The antibody Fv studied here covers a patch of helices, strands and connecting loops on an HTH IclR-type domain-containing protein from Acinetobacter. VH lies over the end of a helix and the strand that follows it, while VL meets a later helix.

Target sequence: MNPNQKSVSNQVLAVGRTIGVLKFAVNETKPFQVSDVAKSVNDVNSFTVLRYIKTLIELGYIEKTTCFKYQATSLAKELINVSH

Starting Fv: VH: DVQLQESGPSLVKPSQTLSLTCSVTGDIERVSFLSWIRKFPGNRLEYMGYVSRIGRTYYNPSLKSRISITRDTSKNQYYLDLNSVTTEDTATYYCANSSLEYWGQGTLVTVSA VL: DIVLTQSPATLSVTPGNSVSLSCRASQSIRGFLHWYQQKSHESPRLLIKYADERASGIPSRFRGRGRGTRFRLSINSVETEDFGMYFCQQSRRLPYTFGGGTKLEIK

Computed backbone of the complex, before any changes:
């Protein structure tokens, strides 16, 4: 990622990518690894995916399990499961 | 591995503020948000609320404006304040992680004149 | 709030026999139902998460099932260390709520 590259439409690309990680996590039924997410989120390497996961841990939406795996919290599952 | 431990006074007088600390050691990423739960005499459990690592909170409406849950970002310590207590607040107080899998040992707080 | 109703309130069993505990939710909680054991002077111990997944280190004689509003915890061949209180807990909506408990005691 080039930090000097101007975004296309004043988007903060990390927000969209982080939401993508959150949606992936909520749809998983078992603990997942960083590599599982990286396969699902285009244009983002595993190191950057880990940074998004750690941010979501801080926000209360992902928590770490044993053996370098992660899972969505109940807060995340409730957030995504908004009725329409 | 992660350990949680409650600390604070075991006796509080009515109308005072009950203040407890939860200390978290070990793998802190297993605590995405920290919850407080209490168990009344008679085995009734009540979820009190949580605070996330960035300070976002939820409080059970049953406790209304009496409750405050906070975090010290530098010490991995979490705090519970419950204002204007009555004898009805006598309970064992626990802290637990987001999944309610890791619990402290609990601390009995008696509210008595 | 989502009310969880556990039955029976007390269950007397001879070690070696099997039992089943019930938890009913006042509205659908899908699979967001968890089971805990609590023995005297101990903290709650997570047994089953998300209706049917055993937590780490939980013996296979503990099995959970259910979905929606009706859930059960089965204990095959009850052992003496299994006596104590059992609670269900829902995480579908805040505030999270607990059932009133089932006491498992020796007959």
């Amino acid at each position: 990622m080039n930090p000097n590259q101007k975004s296309v439409s004043n988007q903060v690309l990390a927000v969209g990518r982080t939401i993508g990680v959150l949606k992936f996590a909520v749809n998983e039924t078992k603990p997942f690894q960083v590599s599982d997410v990286a396969k699902s989120v285009n244009d983002v390497n595993s190191f950057t995916v880990l940074r998004y996961i750690k941010t979501l841990i801080e926000l209360g939406y992902i928590e770490k399990t044993t053996c370098f795996k992660y899972q969505a919290t109940s807060l995340a599952k409730e957030l995504i499961n908004v009725s329409h | 591995d992660v350990q949680l431990q409650e600390s604070g006074p075991s006796l509080v007088k009515p109308s005072q503020t009950l203040s407890l600390t939860c200390s978290v050691t070990g793998d802190i990423e297993r605590v995405s948000f920290l919850s407080w739960i209490r168990k009344f005499p008679g085995n009734r459990l009540e979820y009190m609320g949580y605070v996330s690592r960035i300070g976002r909170t939820y409080y059970n409406p049953s406790l209304k404006s009496r409750i405050s849950i906070t975090r010290d970002t530098s010490k991995n310590q979490y705090y519970l304040d419950l204002n204007s207590v009555t004898t009805e607040d006598t309970a064992t107080y626990y802290c637990a992680n987001s999944s309610l899998e890791y619990w402290g040992q609990g601390t009995l707080v008696t509210v008595s004149a | 709030d989502i009310v969880l109703t556990q039955s029976p309130a007390t269950l007397s069993v001879t070690p070696g026999n099997s039992v089943s505990l019930s938890c009913r939710a006042s509205q659908s909680i899908r699979g967001f139902l968890h089971w805990y054991q609590q023995k005297s002077h101990e903290s709650p111990r997570l047994l089953i998460k998300y209706a049917d997944e055993r937590a780490s280190g939980i013996p296979s004689r503990f099995r959970g099932r259910g979905r929606g509003t009706r859930f059960r915890l089965s204990i095959n061949s009850v052992e003496t260390e299994d006596f104590g209180m059992y609670f269900c807990q829902q995480s579908r909506r805040l505030p999270y709520t607990f059932g009133g408990g089932t006491k498992l005691e020796i007959k």

Residues are numbered sequentially along each chain, without an antibody numbering scheme. All structures are computed, and every effect on binding is inferred from those models rather than measured. Each design is built on and compared with the parent, the best design up to that point.

## Design 1: VH Ser52 and VL Arg92

Mutating VH serine 52 to threonine and VL arginine 92 to lysine gives a predicted gain in binding. In CDR-H2, Ser52 only grazes target Glu58 and Leu59, whereas threonine, with its extra methyl group, packs against Leu59. Position 92 of CDR-L3 stays peripheral, brushing target Glu78 with either side chain. The new packing is the likelier cause, although the mutations are not tested separately. This design becomes the parent.

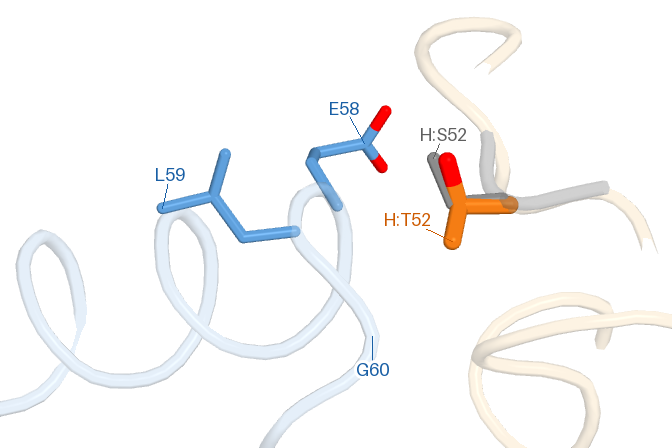
VH serine 52 to threonine beside target Glu58, Leu59 and Gly60, with the old side chain gray, the new one orange and target residues blue. Each close-up shows one of several predicted models, with close polar atoms joined by dashes; the discussion ignores those that don't recur across predictions.

## Design 2: VH Arg53 and VL Leu94

VH arginine 53 to aspartate, combined with VL leucine 94 to alanine, is predicted to weaken binding greatly. Arg53 packs on target Ile57 and Glu58 and forms a salt bridge with the latter. Aspartate keeps only the Glu58 packing and places like charges together. That repulsion is a plausible cause, since VL Leu94 hardly touches the target, but a share for the alanine cannot be excluded. The parent stays.

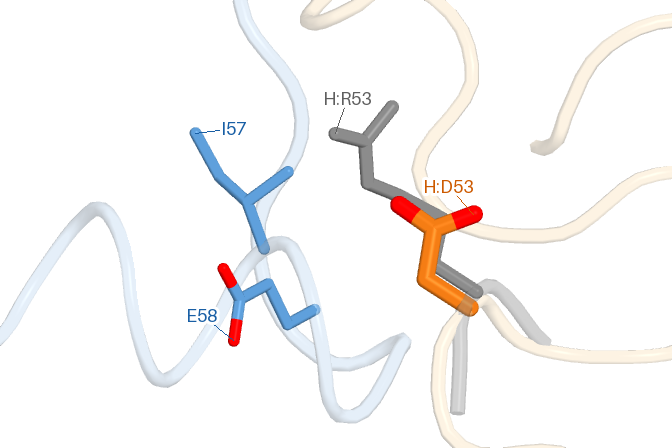
VH arginine 53 to aspartate, with target Ile57 and Glu58.

## Design 3: VH Ser32

Changing VH serine 32 to glycine is expected to hurt binding. This CDR-H1 serine hydrogen-bonds to the backbone of target Ile57, Gly60 and Ile62, where the helix turns into the strand. Glycine has no hydroxyl and makes only glancing contact. New contacts from VH Ile54 and Ser98 apparently do not compensate, and serine is kept.

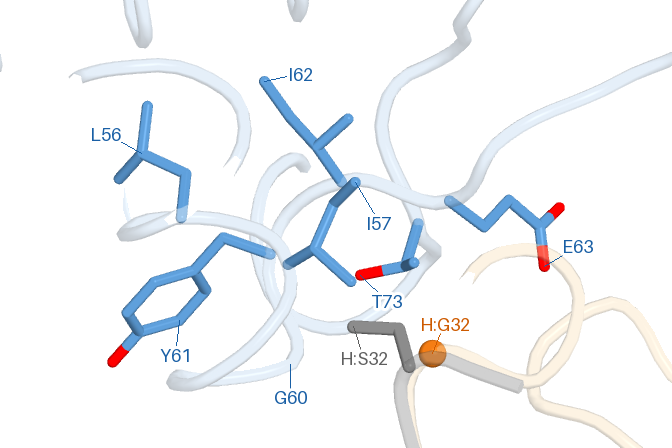
VH serine 32 to glycine, with target Ile57, Gly60, Ile62 and their neighbors.

## Design 4: VH Glu29 and Ser32

A large predicted loss follows VH glutamate 29 to tryptophan together with VH serine 32 to methionine. In the parent, Glu29 forms a salt bridge with target Lys54, and Ser32 fits closely against the target backbone. Both replacements are bulky and remove those polar groups. The complex cannot be modelled reliably, so the new contacts and each mutation's share are unknown. Neither is retained.

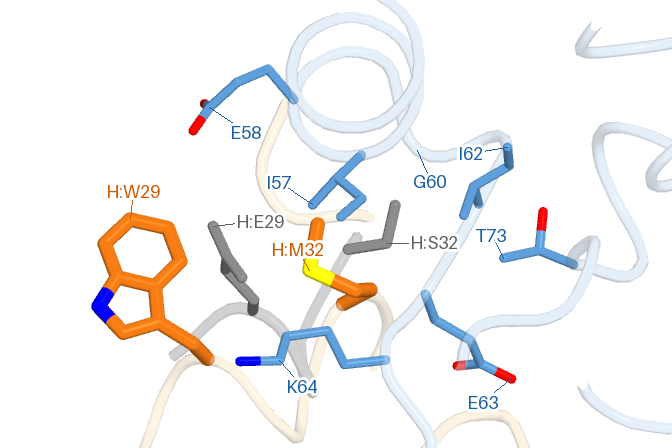
VH glutamate 29 to tryptophan and serine 32 to methionine, near target Ile57, Gly60, Glu63 and Lys64.

## Design 5: VL Tyr50

VL tyrosine 50 to phenylalanine leaves predicted affinity about the same. Either ring packs on target Lys77 from CDR-L2, suggesting that the hydroxyl adds little in this parent. Tyrosine stays.

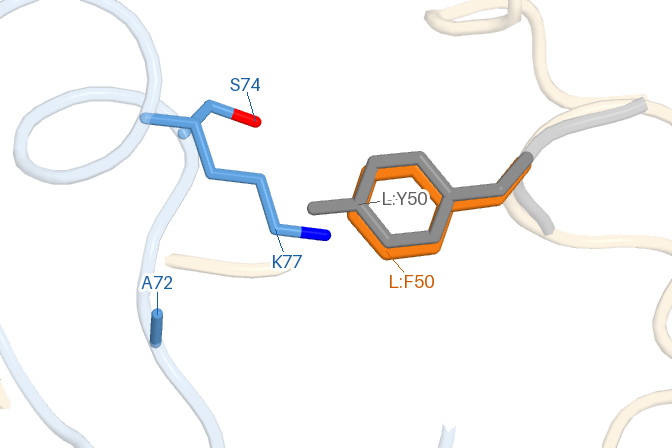
VL tyrosine 50 to phenylalanine, with target Ala72, Ser74 and Lys77.

## Design 6: VH Asp27

Replacing VH aspartate 27 with asparagine is expected to reduce affinity. Asp27, in CDR-H1, packs against target Lys64 and forms a salt bridge with it. Asparagine is similar in size but neutral, and scarcely reaches the lysine. The charge therefore seems to matter, and aspartate is retained.

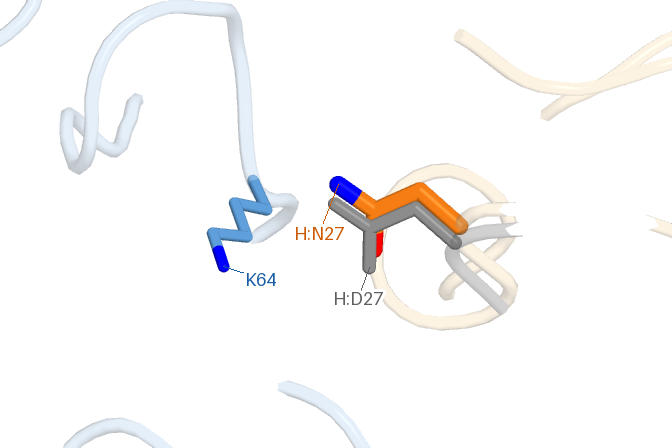
VH aspartate 27 to asparagine beside target Lys64.

## Design 7: VH Arg53

With VH arginine 53 changed to histidine, predicted binding hardly moves. Histidine gives up the Ile57 contact and the salt bridge, but still packs on target Glu58 and gains a backbone-to-backbone hydrogen bond with it. Read alongside Design 2, this suggests that a positive charge is dispensable here, while a negative one may be harmful. The parent keeps arginine.

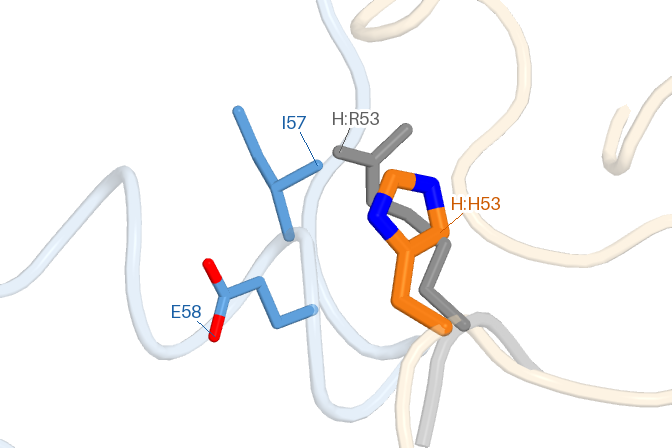
VH arginine 53 to histidine, with target Ile57 and Glu58.

## Design 8: VH Phe33 and Thr52

VH phenylalanine 33 to serine and VH threonine 52 to methionine together are predicted to weaken binding severely. The Phe33 ring of CDR-H1 lies against target Gly60, Thr73 and Leu75, while Thr52 rests on Leu59. Serine may leave a cavity and methionine may crowd its site, but no dependable model of the complex emerges to distinguish these possibilities. Both are discarded.

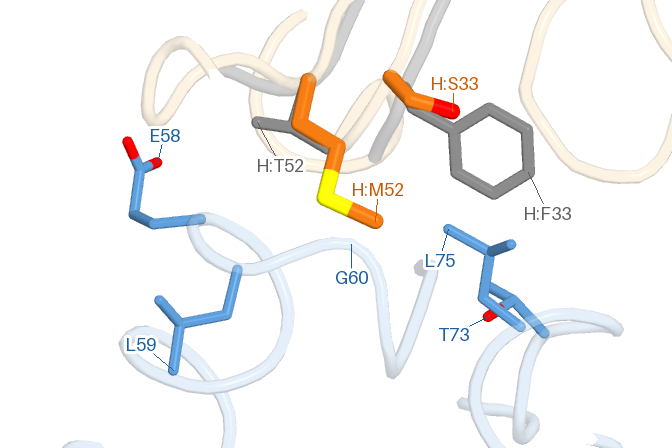
VH phenylalanine 33 to serine and threonine 52 to methionine, overlaid on the parent's pose near target Leu59, Gly60, Thr73 and Leu75.

## Design 9: VH Arg30 and VL Glu53

VH arginine 30 to phenylalanine, paired with VL glutamate 53 to leucine, is predicted to strengthen binding. Arg30, in CDR-H1, packs on target Lys64 and Thr66 and hydrogen-bonds to the Thr65 backbone. Phenylalanine loses that bond but packs along this whole stretch of strand. VH Glu29 also gains a salt bridge with Lys64, perhaps helped by the removal of a nearby positive charge, while VH Arg53 loses its packing on Ile57.

In CDR-L2, Glu53 only brushes target Thr29, and leucine makes no lasting contact. The contacts point toward the VH mutation without isolating it. Both pass into the new parent.

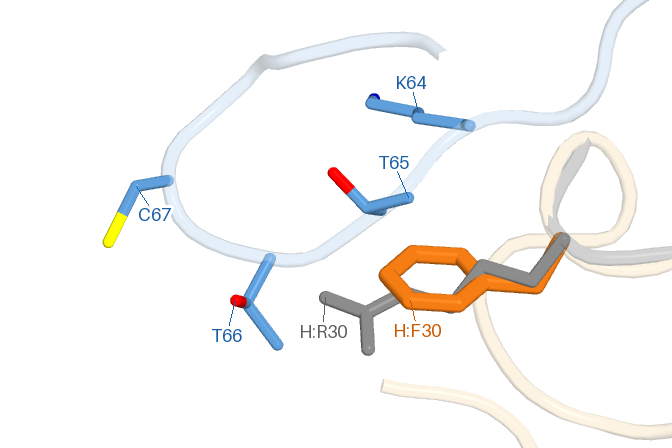
VH arginine 30 to phenylalanine, with target Lys64, Thr65, Thr66 and Cys67.

## Design 10: VL Tyr96

Mutation of VL tyrosine 96 to tryptophan is expected to enhance affinity. The CDR-L3 tyrosine hydrogen-bonds to target Ser74, whereas the larger indole packs on both Ser74 and Leu75. Ser74 finds other hydrogen-bond partners in VL Tyr50 and Ser91. The design thus appears to bury more nonpolar surface while keeping the target serine satisfied, and it becomes the parent.

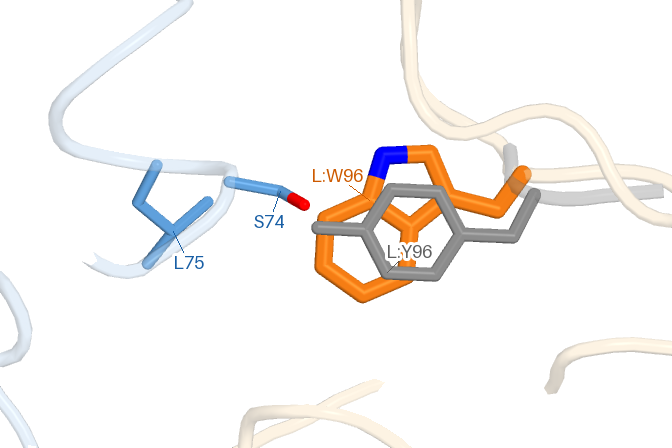
VL tyrosine 96 to tryptophan against target Ser74 and Leu75.

## Design 11: VH Thr52 and VL Arg93

VH threonine 52 to valine with VL arginine 93 to histidine makes no appreciable predicted difference. Valine resembles threonine in shape and likewise packs on target Leu59, so shape probably matters more than the hydroxyl. VH Ile54 gains a backbone hydrogen bond with target Glu58, and neither residue at VL 93 contacts the target consistently. The parent is unchanged.

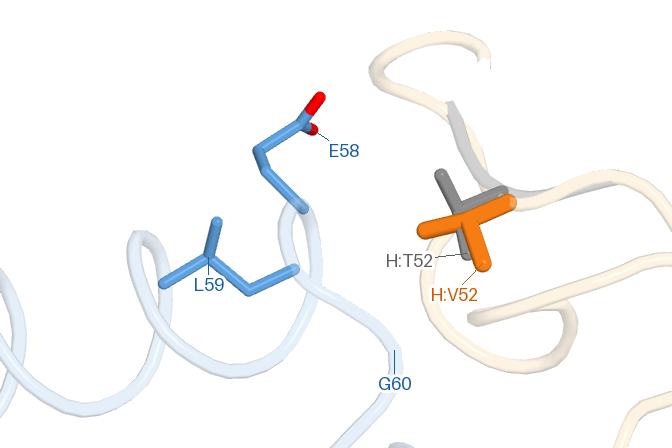
VH threonine 52 to valine, with target Glu58, Leu59 and Gly60.

## Design 12: VH Glu29 and Phe33

Mutating VH glutamate 29 to asparagine and VH phenylalanine 33 to glutamate produces a large predicted loss. Asn29 preserves the packing and the backbone hydrogen bond to target Lys64, but not the salt bridges with Lys54 and Lys64. Glu33 loses contact with target Thr73 and puts a charge against nonpolar Leu75. The salt bridge from VH Arg53 also disappears, despite some new VH contacts with target Glu63. Either mutation could be responsible, and neither is kept.

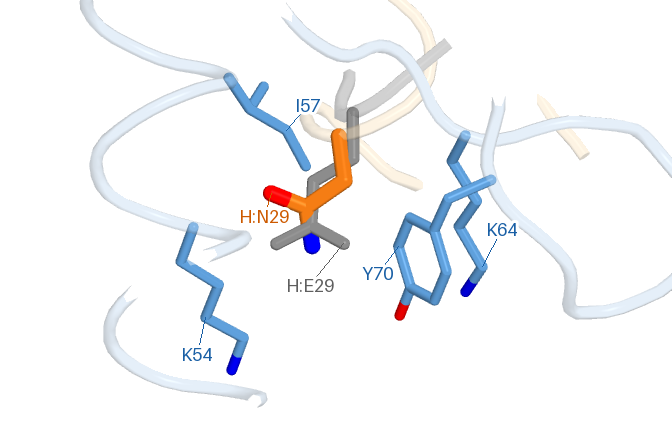
VH glutamate 29 to asparagine, with target Lys54, Ile57, Lys64 and Tyr70.

## Design 13: VL Phe32

VL phenylalanine 32 to tyrosine is predicted to be roughly neutral. The CDR-L1 ring still packs on target Lys77, and its new hydroxyl bonds to Asn81. However, hydrogen bonds from VL Arg30 to the target Val82 backbone and from VL Tyr50 to Ser74 are lost, which may cancel the benefit. Phenylalanine remains.

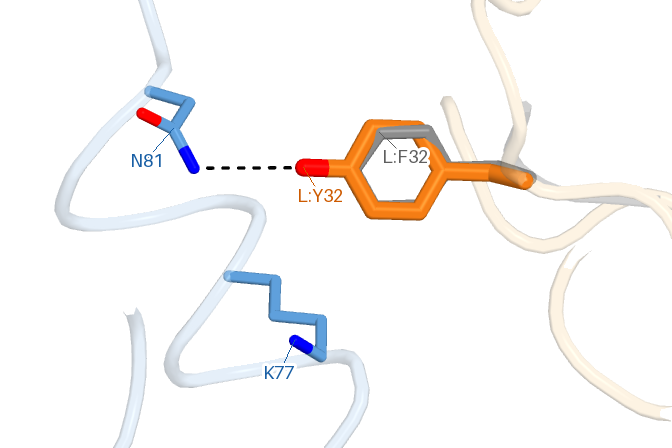
VL phenylalanine 32 to tyrosine, with target Lys77 and Asn81.

## Design 14: VH Ser32

VH serine 32 to threonine is expected to reduce affinity sharply. Threonine packs into the same site and bonds to the target Ile62 backbone, but no longer to Ile57 or Gly60. VH Ser98 and Ser99 also lose hydrogen bonds to target Glu63, and VL Arg30 to Val82. The added methyl probably misaligns the hydroxyl in a tight space and disturbs the wider interface. Serine stays.

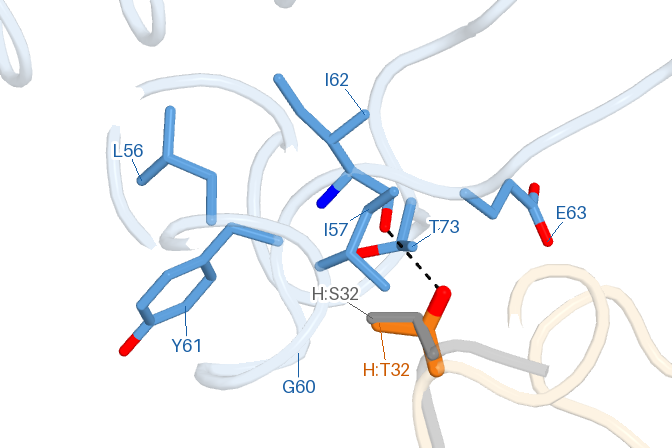
VH serine 32 to threonine, with target Ile57, Gly60, Ile62, Glu63 and their neighbors.

## Design 15: VH Ser32

On the current parent, VH serine 32 to glycine again gives a predicted loss. The hydroxyl's bonds to the target backbone vanish, as do the VL Ser91 bond to Ser74 and the Trp96 packing on Leu75. New contacts from VH Arg56 and Ser98 seem insufficient to replace them, and the mutation is dropped.

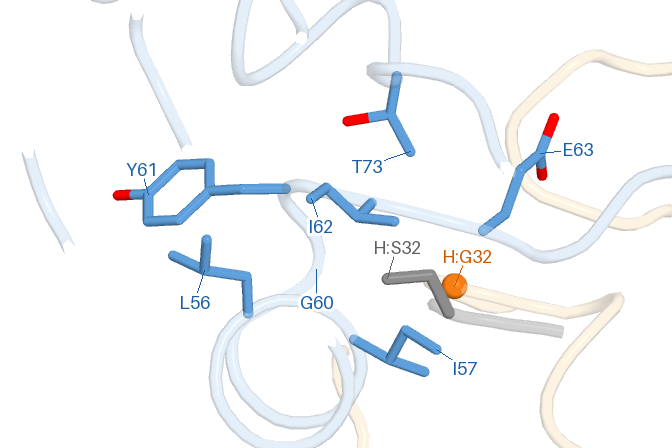
VH serine 32 to glycine, with target Ile57, Gly60, Ile62 and the surrounding residues.

## What the target wants

Design 10 is the best overall, with a confidently modelled interface and far stronger predicted binding than the starting Fv. It carries VH Phe30 and Thr52 and VL Leu53, Lys92 and Trp96.

Final Fv: VH: DVQLQESGPSLVKPSQTLSLTCSVTGDIEFVSFLSWIRKFPGNRLEYMGYVTRIGRTYYNPSLKSRISITRDTSKNQYYLDLNSVTTEDTATYYCANSSLEYWGQGTLVTVSA VL: DIVLTQSPATLSVTPGNSVSLSCRASQSIRGFLHWYQQKSHESPRLLIKYADLRASGIPSRFRGRGRGTRFRLSINSVETEDFGMYFCQQSKRLPWTFGGGTKLEIK

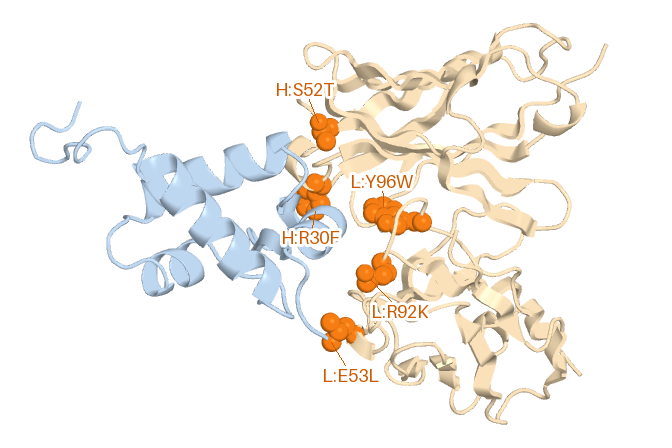
The whole final complex, with the target pale blue, the Fv pale orange and side chains that differ from the start as orange spheres.

The predictions favor an interface anchored by CDR-H1. VH 32 needs serine, whose small side chain brings a hydroxyl to the exposed target backbone around Gly60. Acidic residues at VH 27 and 29 complement target Lys64 and Lys54, with the evidence clearest for Asp27. In CDR-H3, the hydroxyls of Ser98 and Ser99 engage target Glu63, although neither is tested by mutation.

Around these polar contacts, the models favor close packing: tryptophan at VL 96 against target Ser74 and Leu75, and aromatic rings at VL 32 and 50 against Lys77. Paired mutations also suggest phenylalanine at VH 30 and 33 and a small branched side chain at VH 52 beside target Leu59.

The changes to avoid are shrinking or enlarging VH Ser32 and neutralizing VH Asp27, and probably also removing the charge at VH 29, making VH 33 polar, or placing an acid at VH 53 opposite target Glu58.